# Designing a nanobody against an Okeania C-methyltransferase domain-containing protein

How can a binder cover a greasy surface with a charge in its midst? The site on this C-methyltransferase domain-containing protein from Okeania is largely helical, with a glutamate among aliphatic and aromatic side chains. Burying the nonpolar groups is generally favorable, but a carboxylate deprived of water needs polar partners.

Target sequence: MGAVPATTSAKEESKIISEVENIGDGAVKFNHLFNQLINKWQQKFDEITKKHQKVVVWGAGSKGVTFLTLFKKYNDIEYVVDLNSRKQGMYIGGAGQKIVSPEFLKDYQPEIIIIMNPIYEQEIRQLTYHLGLKSEFILV

Starting nanobody sequence: DVQLQASGGGSVQAGGSLRLSCVASQNIENAFSVGWYRQVPGSQRERVALIVVTVIDYAGSVEGRFTISRDNAKNSIYLQMNNLKPEDSAVYYCRALHDGEYWGQGTQVTVSS

This is the structural model for those sequences.
Amino acid sequence: MGAVPATTSAKEESKIISEVENIGDGAVKFNHLFNQLINKWQQKFDEITKKHQKVVVWGAGSKGVTFLTLFKKYNDIEYVVDLNSRKQGMYIGGAGQKIVSPEFLKDYQPEIIIIMNPIYEQEIRQLTYHLGLKSEFILV
Amino acid sequence: DVQLQASGGGSVQAGGSLRLSCVASQNIENAFSVGWYRQVPGSQRERVALIVVTVIDYAGSVEGRFTISRDNAKNSIYLQMNNLKPEDSAVYYCRALHDGEYWGQGTQVTVSS
Repeated sequence: MGAVPATTSAKEESKIISEVENIGDGAVKFNHLFNQLINKWQQKFDEITKKHQKVVVWGAGSKGVTFLTLFKKYNDIEYVVDLNSRKQGMYIGGAGQKIVSPEFLKDYQPEIIIIMNPIYEQEIRQLTYHLGLKSEFILV
Repeated sequence: DVQLQASGGGSVQAGGSLRLSCVASQNIENAFSVGWYRQVPGSQRERVALIVVTVIDYAGSVEGRFTISRDNAKNSIYLQMNNLKPEDSAVYYCRALHDGEYWGQGTQVTVSS
């Protein structure tokens, strides 16, 4: 659209049409990216199931709840880790996972920890190392 | 947003002591980590001492000389610095990792020979 010849009225109409097309393209791109995300995680969960690996999610905030709800049918995740003591012992609404403390992982020994908020990655690695875990980490 | 106010810096001769304080504007008892970093001009900030949940972690260069502590009732984090050396000279920043990453404005520590 950058080469469209300029007249006051025609140029304005062309710009408006281009902005409508961009809005439509944005919706198409969103659906494509969402489906790619779904397929990526379905494949990851299939691999986890084939290897009989235990998985936990770290973070029971809105992102974690959305993730667990979205992928409920594709995994057997039983536990979500959260540091907030007010959440521990409660269950994820709809999805049904129990919210546990990091100390629970000493006994559970998950092979995989999915980190919902990457800003916490280094602290999670330090804490789990202290707890004696040898888990693999996946960032979302 | 959490605001952090660091204080307690100053000038001291080698072998001396200083105590840094950092006061948070809100309760940070449930922060994932709290601690201290330092920075010399032209370098990246480096870890000095952290409390990660219940685990305390010191940089090797300060272990045995520095002690981190906290007072949750006062929303405060402290760094007791003993046996100071010229290489400890830096701006010291407190940090809290809570619902986000928050930094204090820094307090200058200068150790003269």

All structures and binding effects here are computed; none of these binders has been made or assayed. Numbering runs sequentially along each chain, without an antibody scheme.

At the start, the nanobody meets the target's Glu123 with a hydrogen bond from Ser33 and a salt bridge from Arg95, while nonpolar residues from its three binding loops, CDR1 to CDR3, surround them. Every edit is to the nanobody, and each round builds on and is compared with the best design so far.

## Round 1

In CDR2, Val52 rests on the target's Glu123 and Val55 on its His130. What does p.Val52Leu + p.Val55Ile do?

Computed binding goes up, and both edits are kept. Leu52 adds the target's Gln126 and Leu127, Ile55 stays on His130, and the nanobody's framework Arg47 gains a hydrogen bond to Gln126. The longer side chains probably cover the helix more fully, though their contributions cannot be separated.

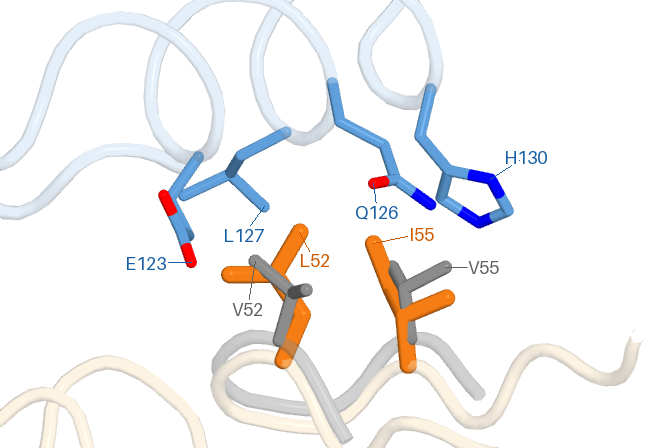
The p.Val52Leu + p.Val55Ile edits beside the target's Glu123, Gln126, Leu127 and His130, with old side chains gray, new ones orange and target residues blue. Each close-up shows one of several predicted models, with close polar atoms joined by dashes; the text goes by what most predictions agree on, which may be fewer bonds.

## Round 2

Ile55 contacts the target's His130, and Leu97 in CDR3 spans its Ile119, Tyr120 and Glu123. How does p.Ile55Val + p.Leu97Val fare?

It underperforms in silico and is dropped. Val55 keeps His130 and the nanobody's Val53 picks up the target's Leu127, but Val97 misses Ile119 and the Arg47 hydrogen bond disappears. Shorter reach may explain the decline.

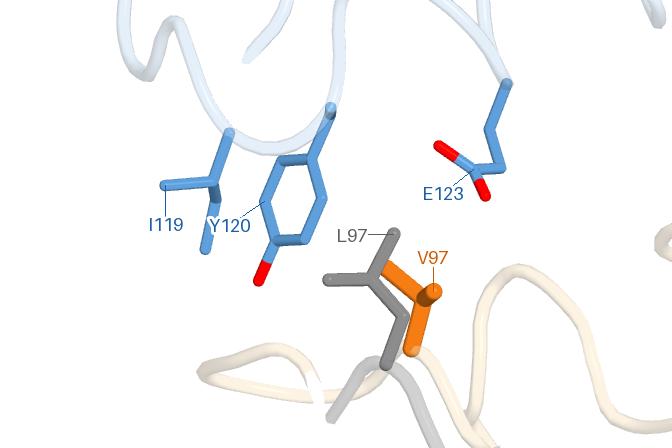
The p.Leu97Val edit with the target's Ile119, Tyr120 and Glu123.

## Round 3

Phe32 in CDR1 lies against the target's Leu83, Tyr120, Glu123 and Ile124, while Asp57 in CDR2 grazes its Gln126. What follows from p.Phe32Leu + p.Asp57Leu?

The pair is predicted to boost binding and is carried forward. Leu32 gives up only Ile124, and Leu57 settles against the target's His130. The nanobody's Asn30 and Val53 also gain the target's Asn84 and Leu127, respectively. Trading a little-used charge for nonpolar contact with a histidine ring plausibly helps.

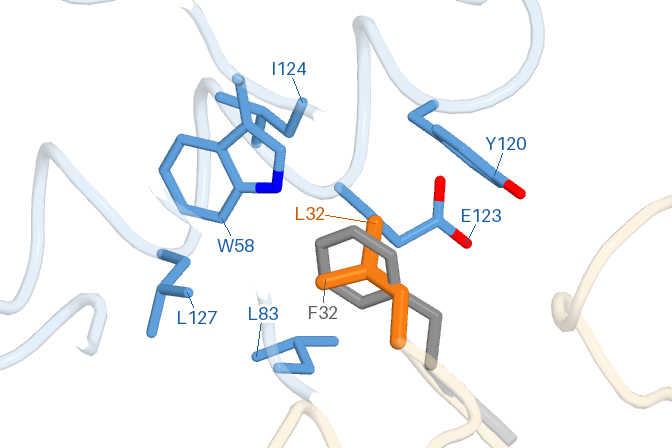
The p.Phe32Leu edit among the target's Trp58, Leu83, Tyr120, Glu123, Ile124 and Leu127.

## Round 4

Leu57 leans on the target's His130, and Asp99 in CDR3 only brushes its Tyr120. What happens with p.Leu57Thr + p.Asp99Pro?

Computed binding goes down, so neither edit stays. Thr57 leaves His130 and just grazes the target's Gln126. Pro99 remains marginal, although the nanobody's Gly100 gains a backbone hydrogen bond to Tyr120. Threonine, like aspartate, may be too short and polar to cover the histidine.

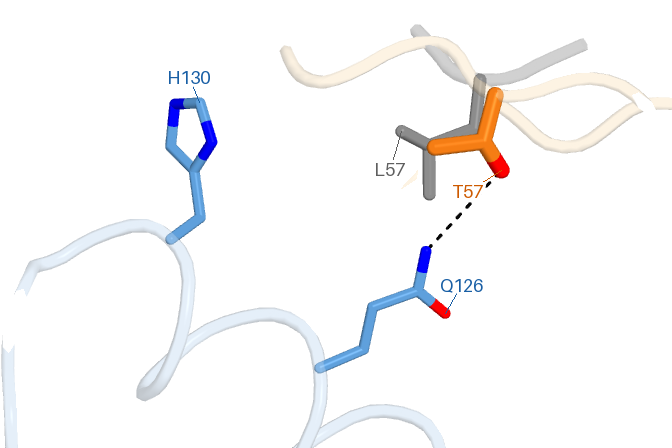
The p.Leu57Thr edit near the target's Gln126 and His130.

## Round 5

Leu52 covers the target's Glu123, Gln126 and Leu127, while Gly100 in CDR3 skims its Ile119 and Tyr120. How does p.Leu52Val + p.Gly100Phe compare?

This variant underperforms in silico and is set aside. Val52 retains only Glu123, and Phe100 hardly meets Ile119. The ring apparently finds too little surface to offset the lost helix coverage.

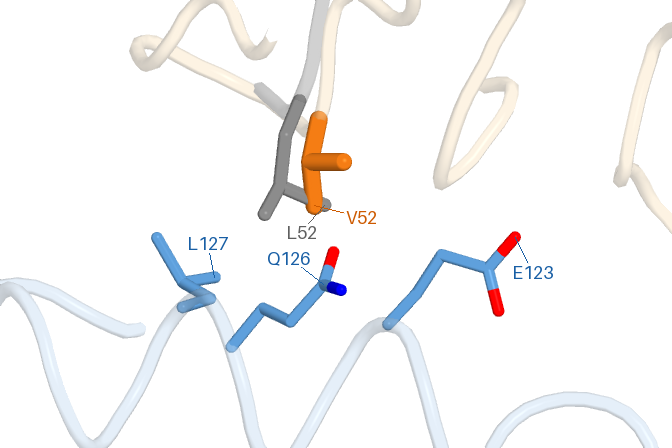
The p.Leu52Val edit facing the target's Glu123, Gln126 and Leu127.

## Round 6

Leu52 and Leu97 both contact the target's Glu123, the first also reaching Gln126 and Leu127, the second Ile119 and Tyr120. What does p.Leu52Pro + p.Leu97Ile bring?

Computed binding goes down sharply, and the pair is discarded. No reliable bound arrangement emerges, so contacts cannot explain the result. Proline constrains the backbone and isoleucine branches closer to it than leucine does; either could disturb the fit.

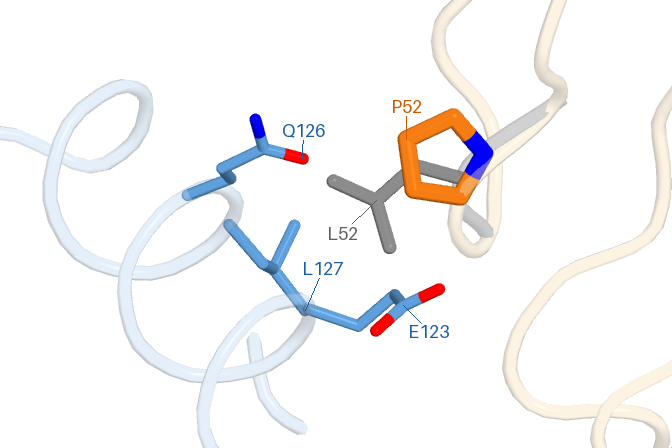
The p.Leu52Pro edit, overlaid on the earlier design's pose, with the target's Glu123, Gln126 and Leu127.

## Round 7

Ala31 in CDR1 barely reaches the target's Leu83, and Thr54 in CDR2 barely reaches its Glu103. What is the effect of p.Ala31Phe + p.Thr54Ser?

Computed binding is about the same, and the best design so far stands. Phe31 stays peripheral, Ser54 hydrogen-bonds to Glu103, and the nanobody's Asn30 gains Leu83. The new bond may be worth little because water competes for such polar groups.

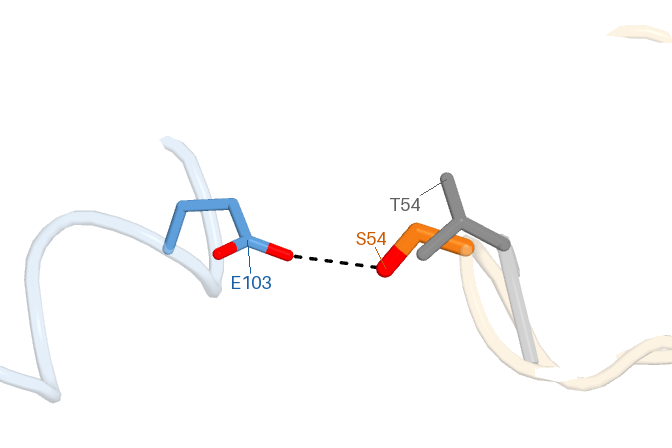
The p.Thr54Ser edit beside the target's Glu103.

## Round 8

Thr54 sits just within reach of the target's Glu103, and Leu97 lies across its Ile119, Tyr120 and Glu123. How does p.Thr54Ala + p.Leu97Phe perform?

It is predicted to diminish binding greatly and is not kept. The model cannot place the nanobody with confidence. A rigid ring may crowd the space leucine occupies, but the loss of the hydroxyl at 54 could also matter.

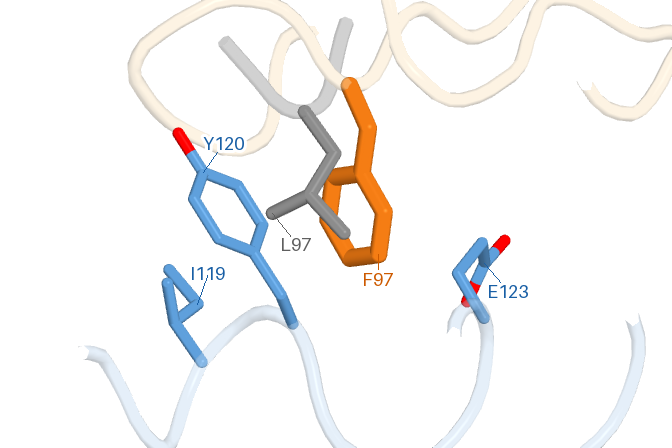
The p.Leu97Phe edit with the target's Ile119, Tyr120 and Glu123.

## Round 9

Leu52 contacts the target's Glu123, Gln126 and Leu127, and Ile55 its His130. Where does p.Leu52Val + p.Ile55Leu lead?

Computed binding goes down, leaving the best design so far in place. Leu55 adds Leu127, but Val52 again holds only Glu123, and the nanobody's Arg47 loses its bond to Gln126. With round 5, this suggests that valine is too short at 52.

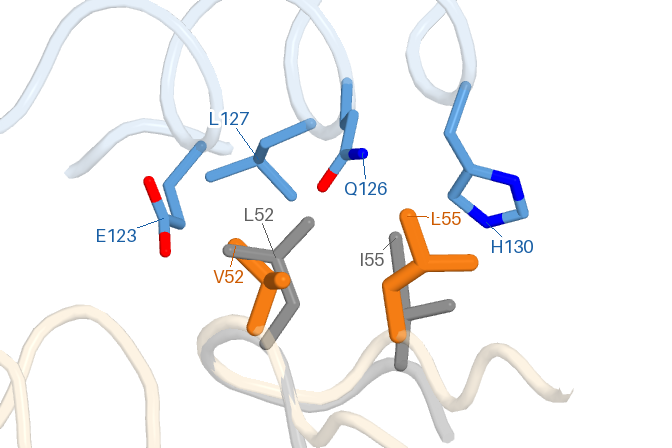
The p.Leu52Val + p.Ile55Leu edits along the target's Glu123, Gln126, Leu127 and His130.

## Round 10

Between them, Leu52 and Leu97 cover the target's helix from Ile119 to Leu127. What comes of p.Leu52Met + p.Leu97Arg?

The variant underperforms in silico by a wide margin and is dropped. With no dependable pose, the cause is uncertain. Arginine could in principle pair with the target's Glu123, but the nanobody's Arg95 already does, and a second charge may suit the nonpolar surroundings poorly. Methionine's different shape may contribute too.

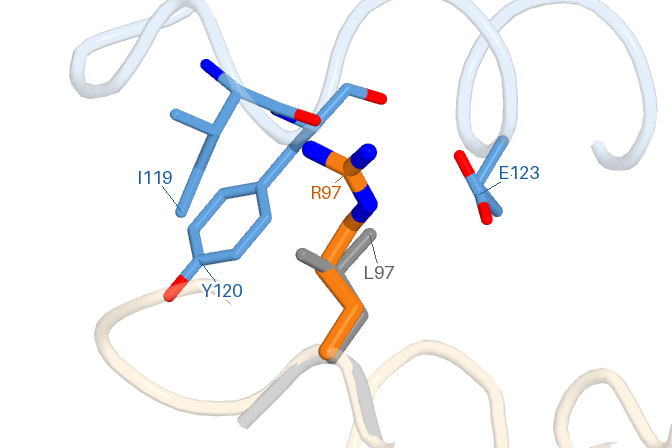
The p.Leu97Arg edit, superimposed on the earlier design's pose, with the target's Ile119, Tyr120 and Glu123.

## Round 11

Ser33 in CDR1 hydrogen-bonds to the target's Glu123, while Val53 in CDR2 nestles against its Leu83 and Leu127. What does p.Ser33Gly + p.Val53Ala do?

Computed binding goes down steeply, and both original residues stay. The complex is too uncertain for contacts to be read. The edits remove a carboxylate's partner and nonpolar bulk at once, and either loss could be responsible.

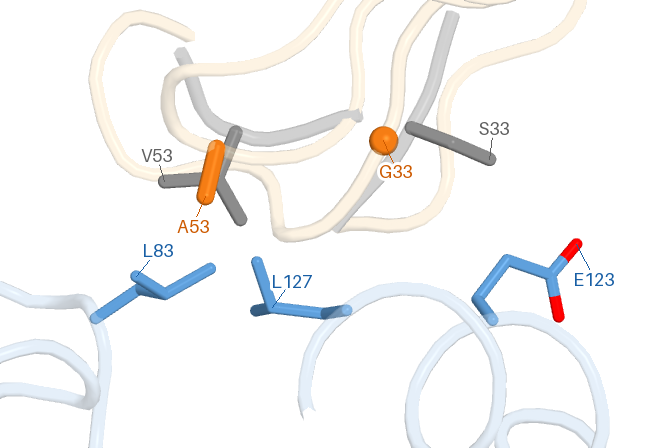
The p.Ser33Gly + p.Val53Ala edits with the target's Leu83, Glu123 and Leu127.

## Round 12

Leu52 sits on the target's Glu123, Gln126 and Leu127, whereas Glu101 in CDR3 scarcely touches its Ile119. How does p.Leu52Tyr + p.Glu101Val turn out?

The pair is predicted to diminish binding severely and is abandoned. No convincing pose is found. Tyrosine may be too bulky against the helix, although an effect of Val101 on its loop cannot be excluded.

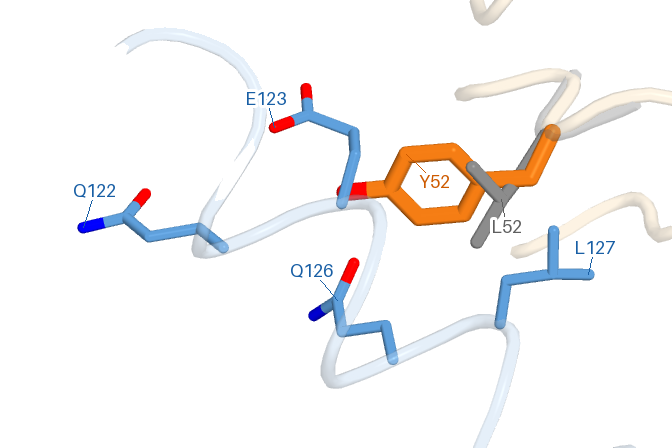
The p.Leu52Tyr edit, laid over the earlier design's pose, with the target's Gln122, Glu123, Gln126 and Leu127.

## Round 13

Ala31 grazes the target's Leu83, and Leu52 bridges its Glu123, Gln126 and Leu127. What results from p.Ala31Ser + p.Leu52Ala?

This design underperforms heavily in silico and goes no further. Its placement is unresolved. Alanine at 52 is the likelier cause, since it removes even more side chain than valine does, but the edit is not tested alone.

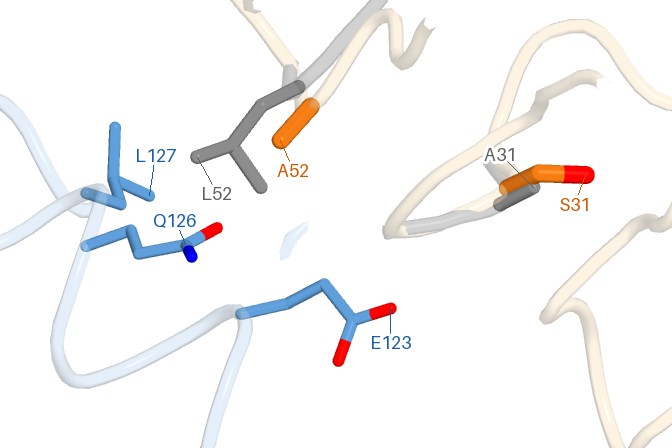
The p.Ala31Ser + p.Leu52Ala edits with the target's Glu123, Gln126 and Leu127.

## Round 14

Asp99 brushes the target's Tyr120, and Gly100 skims its Ile119 and Tyr120. How does p.Asp99Phe + p.Gly100His compare?

It outperforms the best design so far in silico and takes its place. Phe99 makes backbone hydrogen bonds to the target's Asn117 and Tyr120, while the nanobody's His98 loses its own to Tyr120. His100 only grazes Ile119. Since the new bonds involve backbone, the gain may reflect a reseated loop more than aromatic contact.

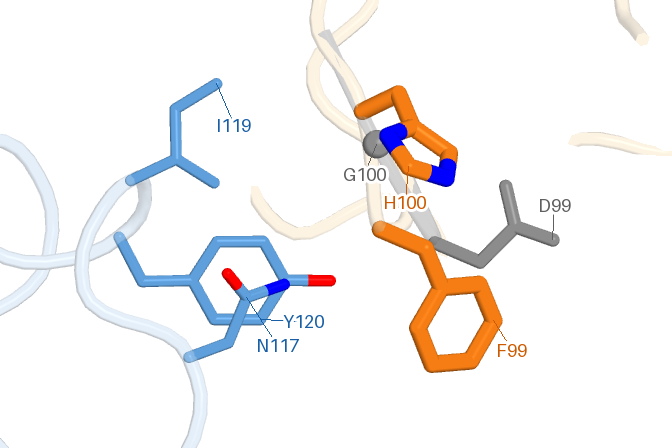
The p.Asp99Phe + p.Gly100His edits near the target's Asn117, Ile119 and Tyr120.

## Round 15

Ile28 in CDR1 has no consistent target contact, and Thr54 now hydrogen-bonds to the target's Glu103. What does p.Ile28Thr + p.Thr54Ser change?

Computed binding holds roughly level, and the edits are not adopted. Thr28 likewise finds no steady partner, and Ser54 preserves the bond, so either hydroxyl residue seems to serve.

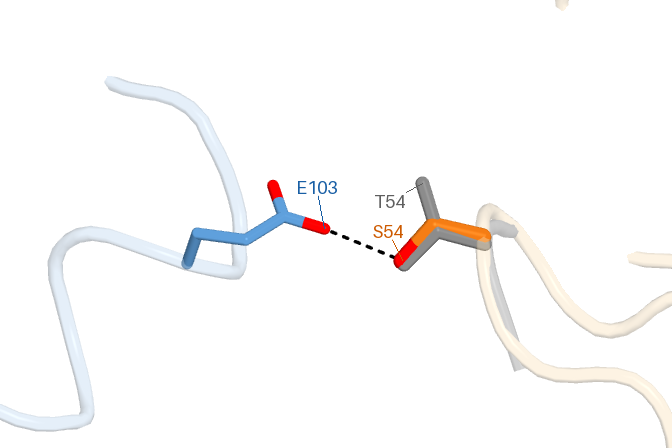
The p.Thr54Ser edit next to the target's Glu103.

## What the predictions favor

The overall best is the round 14 design, carrying p.Phe32Leu + p.Val52Leu + p.Val55Ile + p.Asp57Leu + p.Asp99Phe + p.Gly100His. Its interface is modelled with confidence, and it far outperforms the starting nanobody in silico.

Final nanobody sequence: DVQLQASGGGSVQAGGSLRLSCVASQNIENALSVGWYRQVPGSQRERVALILVTIILYAGSVEGRFTISRDNAKNSIYLQMNNLKPEDSAVYYCRALHFHEYWGQGTQVTVSS

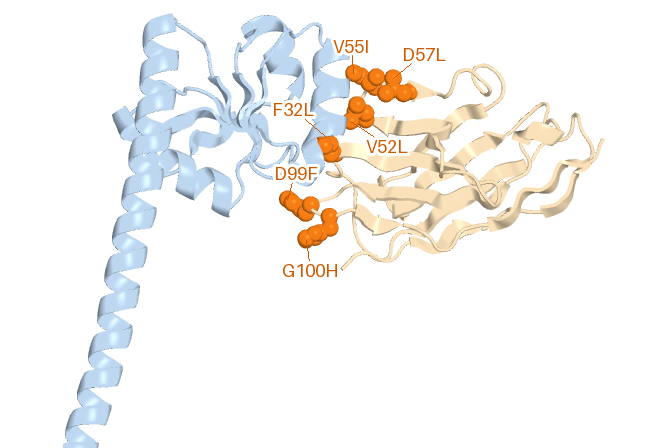
The whole final complex, with the target pale blue, the nanobody pale orange and side chains that differ from the start as orange spheres.

The predictions favor polar partners for the target's Glu123, supplied by the nanobody's Ser33 and Arg95, within a ring of medium-sized aliphatic side chains. Leucines at 52 and 97 appear central, covering the target's helix from Ile119 to Leu127. The nanobody's Leu32 and Val53 meet the target's Leu83, and its Ile55 and Leu57 cover His130.

Around this core, the modelled interface uses a hydroxyl at nanobody position 54 for the target's Glu103, Arg47 for its Gln126, and backbone hydrogen bonds from position 99 to its Asn117 and Tyr120. Nanobody positions 28 and 31 show little to gain from the residues tried.

Because edits always come in pairs, single-position advice remains an inference. Even so, the predictions argue against shrinking, enlarging or reshaping the leucines at 52 and 97, against a short polar residue at 57, and against trimming Ser33 and Val53 together.